User: A loop tryptophan, flanked by arginine and serine, marks the site in question on the DUF7907 domain-containing protein from Microdochium. What suits a minibinder here?

Target, possibly one domain of the protein: MKLAIGAAVSALTTLSLLTHALAAPTPAPDPALAVMAPSTSFNLKLASSDRRVDGKCASTYHTGAGFNDMVVGACDPAAPRSFALNPTDSSKIDYLGFGATTPSQVQAYDGLASYEVWAKVVANAGLSGTEFTYSESEGFLQKGTGLGFLACRWSHYNSWQLFALSREPDGFPLSCARVALKKSF

Starting binder: MLEFEFILPDGSIKTIPDDATDEEFKEALAELDAEAKKQGVTPEELKQMKEESMIKLLAEANGIKL

Expert: Each trial tests replacements in the binder against the parent, the best design so far. All structures and binding changes are computed predictions, not laboratory measurements.

User: What does A61K do in helix 2?

Expert: The starting binder has no reliable pose, so A61 has no clear partners. The predicted effect is negative. The variant also lacks a pose, leaving no contacts to explain why.

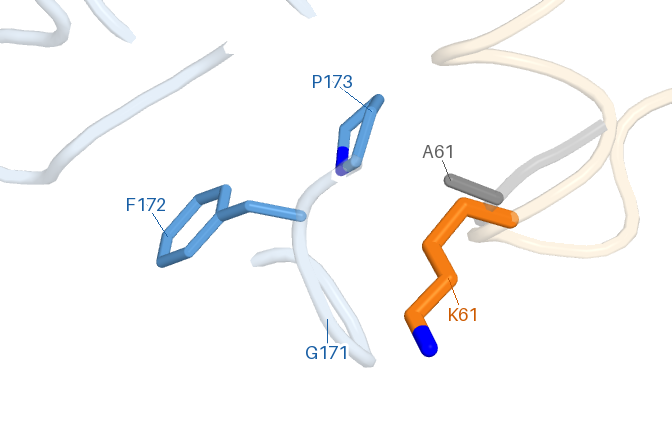
A61K near target G171, F172 and P173, with the old side chain gray, the new one orange and target residues blue. The close-ups each come from a single predicted structure, whose polar contacts are dashed; the text follows the consensus of the predictions, so the two can differ.

User: And L58F, on the same helix?

Expert: L58 likewise has no defined contacts. The replacement is predicted to be tolerated, without gain, and is not kept. F58 does settle against target V117, W118, L150, F172, P173 and C176, but these contacts don't explain the level result.

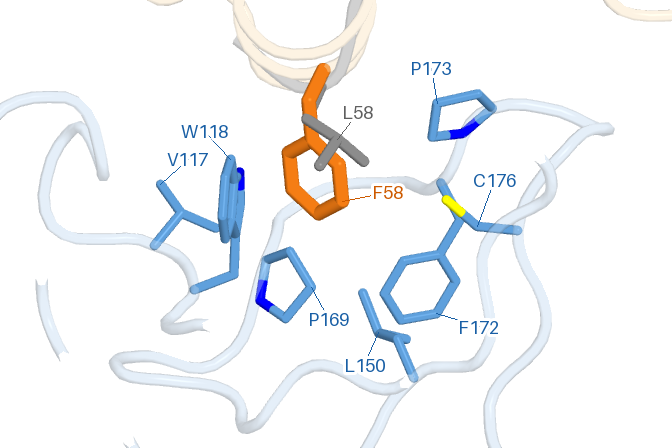
L58F beside target W118, F172 and P173.

User: What about K47E+K50F+A61K?

Expert: None of these helix 2 residues has an assignable partner beforehand. The combination outperforms in silico and becomes the parent. E47 forms a salt bridge with target K120 and a hydrogen bond to H156, though near the like-charged D69. F50 rests on target W154 and S155, and K61 on G171, F172 and P173. Charge pairing and aromatic packing may both help, but no replacement earns sole credit.

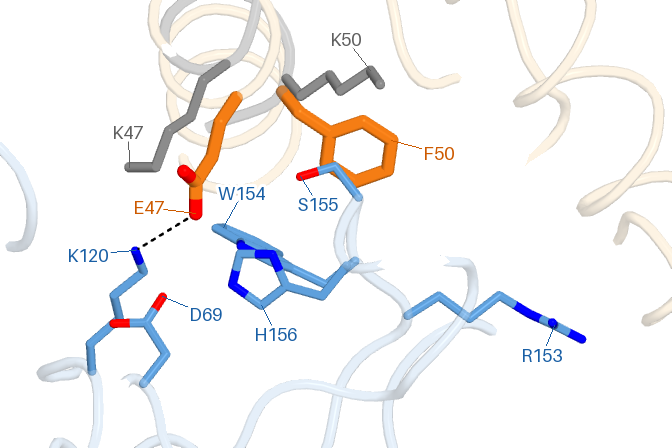
K47E+K50F with target K120, W154, S155 and H156.

User: How does D18W+L58D fare?

Expert: D18, in a loop, lies against target P173 and hydrogen-bonds to L174 and S175. L58 covers target W118, F172, P173 and C176. The pair is predicted to be severely damaging, and no dependable pose remains. Lost hydrogen bonds, a charge on a hydrophobic patch, or both could be responsible.

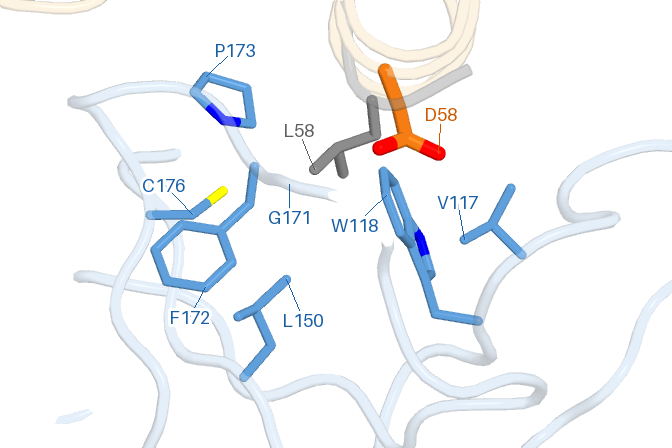
L58D laid onto the parent's pose, near target W118, F172 and P173.

User: What happens with E51D+I64Q?

Expert: E51, in helix 2, pairs with target K120 and touches W154, while the loop residue I64 meets target V117 and R167. The modelled interaction gets weaker. D51 keeps only W154, Q64 has no steady partner, and binder E47 loses its hydrogen bond to target H156. Aspartate may be too short for the salt bridge, though lost isoleucine packing could also matter.

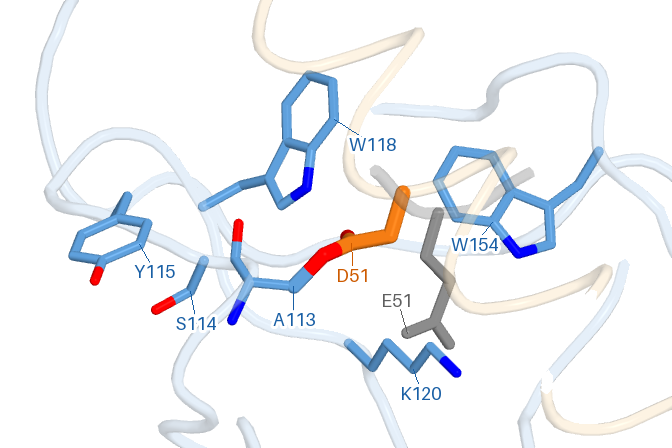
E51D with target K120 and W154.

User: And D22H, in helix 1?

Expert: D22 forms a salt bridge with target R153. The variant underperforms in silico. H22 hydrogen-bonds to target N158 instead, and the pose shifts. A mostly neutral histidine probably cannot stand in for an acid opposite arginine.

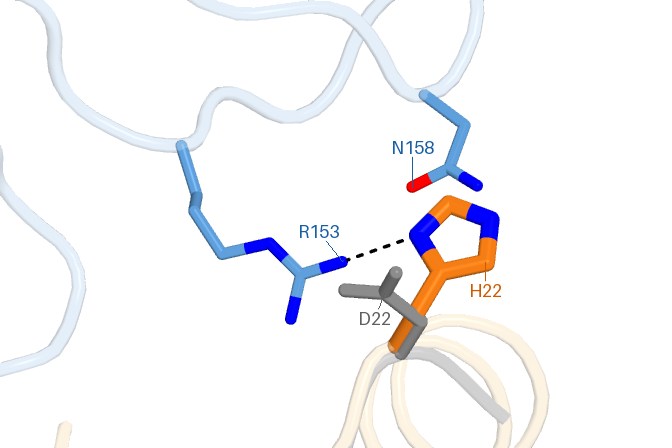
D22H near target R153 and N158, with the old binder laid onto the new pose.

User: What does M54K do?

Expert: M54, in helix 2, nestles against target C152, W154 and C176. The predicted effect is strongly negative, and the binder can no longer be placed reliably. Lysine is similarly long and flexible, so the likely trouble is its charge among aromatic and sulfur-containing side chains.

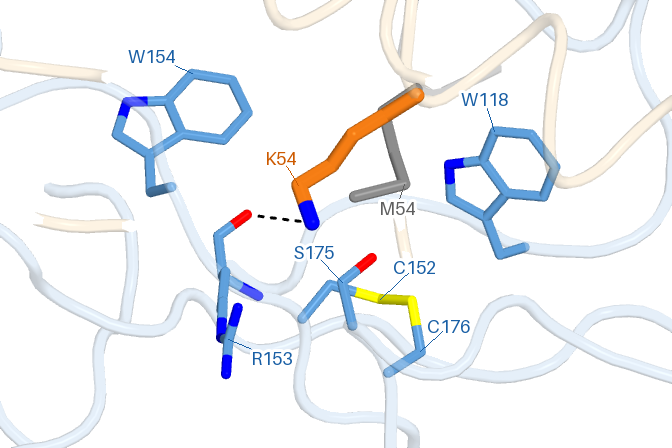
M54K among target C152, W154 and C176.

User: What about P43K+L58F?

Expert: P43, in helix 2, has no steady target contact, and L58 sits on target W118, F172, P173 and C176. The pair is predicted to be advantageous and becomes the parent. F58 adds target V117 and L150, while K43 finds no lasting partner. Elsewhere, binder K26 gains target N158, and binder I64 leaves V117 and R167. Broader packing or removing a helix proline might help, but the two are not separated here, and L58F alone makes no difference in the starting design.

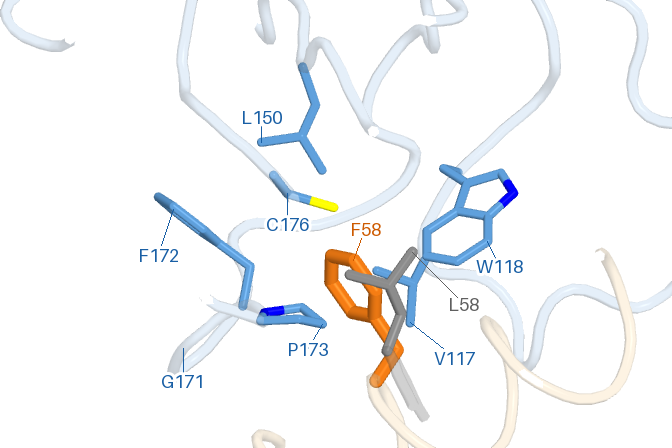
L58F with target V117, W118, L150 and F172.

User: And F58V?

Expert: F58 spans that patch, including target V117, L150 and C176. The modelled interaction gets much stronger, making this the parent. V58 touches just target W118, F172 and P173. Meanwhile, binder L2 reaches target P173, D18 gains a backbone hydrogen bond to target S175, and E47 is no longer close to target D69. A compact hydrophobic residue may let the rest of the binder seat better, even though it touches less itself.

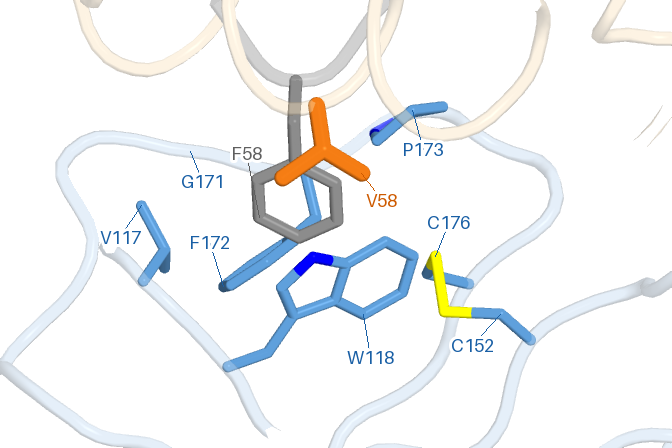
F58V against target W118, F172 and P173.

User: How does E51Q fare?

Expert: In this parent, E51 lies against target W154 and S155 and hydrogen-bonds to the serine. The predicted effect is neutral, and the parent stays. Q51 makes the same contacts, suggesting that reach and hydrogen bonding matter more than charge in this pose.

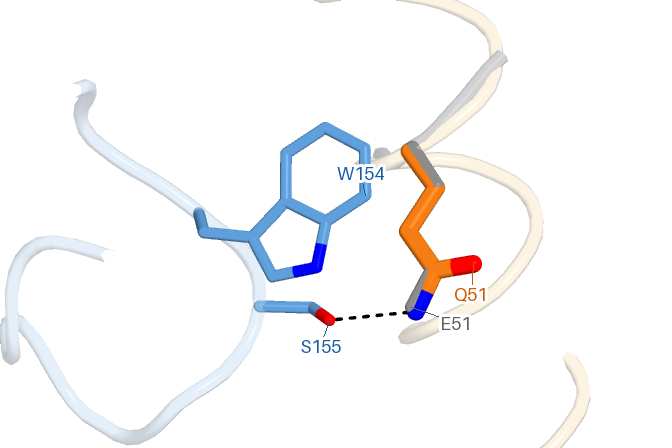
E51Q beside target W154 and S155.

User: What happens with F4Y+K61W?

Expert: F4, in strand 1, touches target S175, and K61 runs along target G171, F172 and P173. The variant underperforms badly in silico and has no trustworthy pose. The added hydroxyl or the bulky indole may fit poorly, but neither is tested alone.

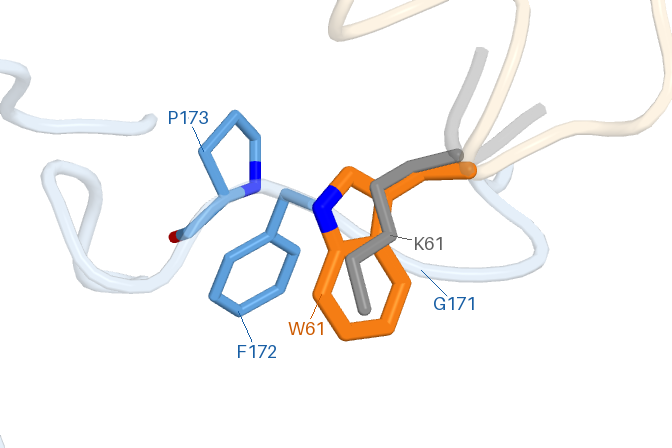
K61W near target G171, F172 and P173.

User: And E51Q+N62I?

Expert: E51 contacts target W154 and S155. N62, in helix 2, touches target V117 and P169, bonds through its backbone to R167, and hydrogen-bonds to the backbone of D170 and G171. The pair is predicted to be highly damaging, with no settled pose. Since E51Q alone is tolerated, N62I is the likely cause: isoleucine's side chain cannot hydrogen-bond to that loop.

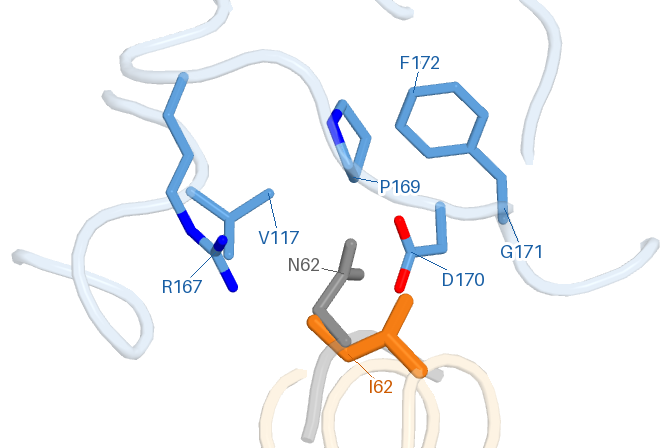
N62I with target R167, P169, D170 and G171.

User: What does I55N do?

Expert: I55, in helix 2, leans on target Y115 and W154. The modelled interaction gets weaker. N55 retains only Y115, and binder L2 loses target P173. A polar amide probably suits these aromatic rings less well than a branched hydrocarbon does.

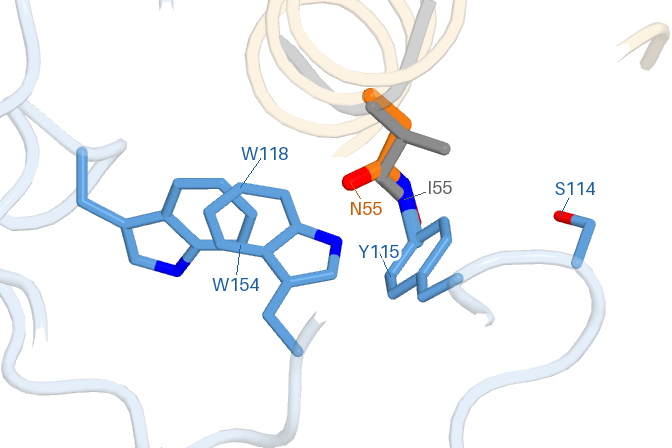
I55N beside target Y115 and W154.

User: What about A30E+I55N+V58M?

Expert: A30, in helix 1, has no steady partner. I55 meets target Y115 and W154, and V58 meets target W118, F172 and P173. The predicted effect is strongly negative. E30 stays unengaged, N55 loses W154 but hydrogen-bonds to W118, and M58 adds target V117. Binder D18 loses its backbone bond to target S175. The drop exceeds that of I55N alone, perhaps because methionine disturbs the seating, though A30E cannot be excluded.

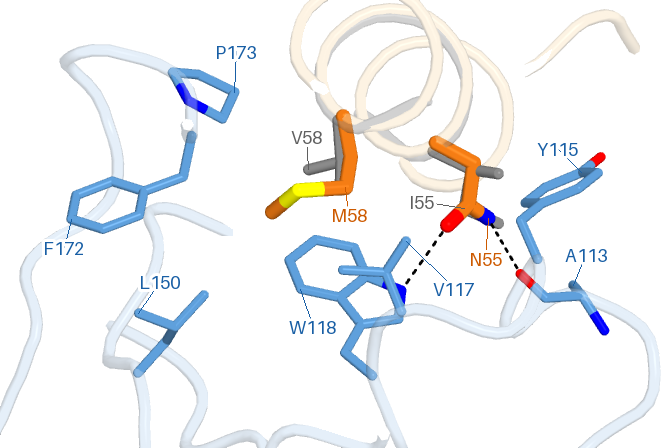
I55N+V58M with target Y115, V117, W118 and F172.

User: How does D22H+E51Q+I55N fare?

Expert: D22 pairs with target R153, E51 bonds to target S155, and I55 rests on target Y115 and W154. The modelled interaction gets much weaker. H22 only grazes target R153 and N158, Q51 moves its hydrogen bond to Y115, and N55 loses W154. D22H and I55N are each unfavorable alone, so their costs plausibly accumulate.

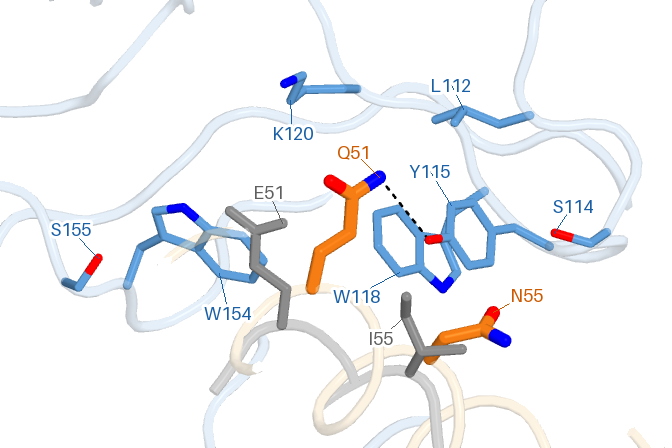
E51Q+I55N near target Y115, W154 and S155.

User: And T21W+I64Y?

Expert: Both sit in loops, with T21 just brushing target R153 and I64 touching target E116. The pair is predicted to be very damaging, leaving no reliable pose. Large aromatic rings may crowd the interface's edges, but there are no new contacts to confirm that.

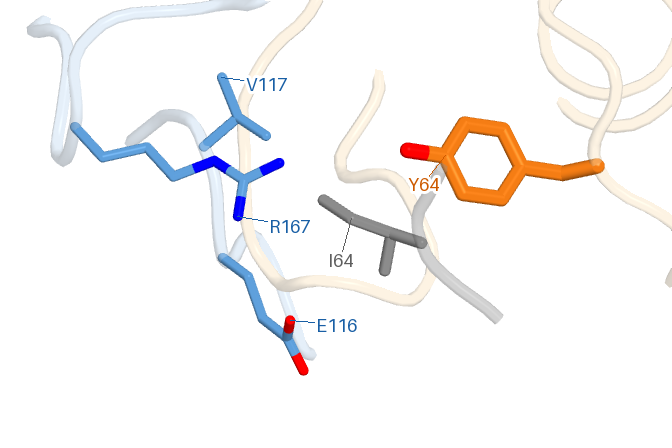
I64Y laid onto the parent's pose, near target E116, V117 and R167.

User: Which design comes out best overall?

Expert: The one from the F58V trial, which carries P43K+K47E+K50F+L58V+A61K relative to the start. It far outperforms the starting binder in silico, with a confidently predicted interface.

Its sequence: MLEFEFILPDGSIKTIPDDATDEEFKEALAELDAEAKKQGVTKEELEQMFEESMIKLVAEKNGIKL

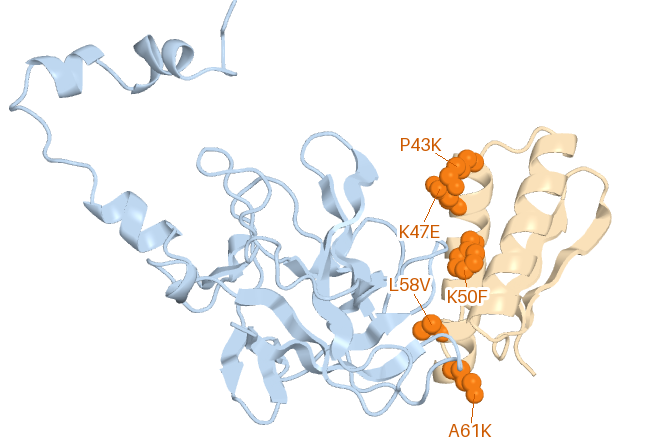
The final complex, with the target pale blue, the binder pale orange and side chains that differ from the start as orange spheres.

User: What does this target want from a binder?

Expert: The predictions favor a hydrophobic face on helix 2, with binder F50, M54, I55 and V58 covering target Y115, W118, W154, F172 and P173. Compact valine does best among the residues tried at 58. Around this core they favor polar anchors: an acid at binder position 22 for target R153, asparagine at 62 for the backbone of target D170 and G171, and glutamate or glutamine at 51 for target S155. Binder D18, bonding to target L174 and S175, also appears useful, although its evidence, like that for E47 and F50, comes only from combined replacements.

They disfavor charge in the core, as with lysine at 54 and possibly aspartate at 58, along with asparagine at 55 and removal of the polar anchors. Variants adding bulky aromatics around the rim, at binder positions 18, 21, 61 or 64, also fare poorly, though always with more than one replacement present.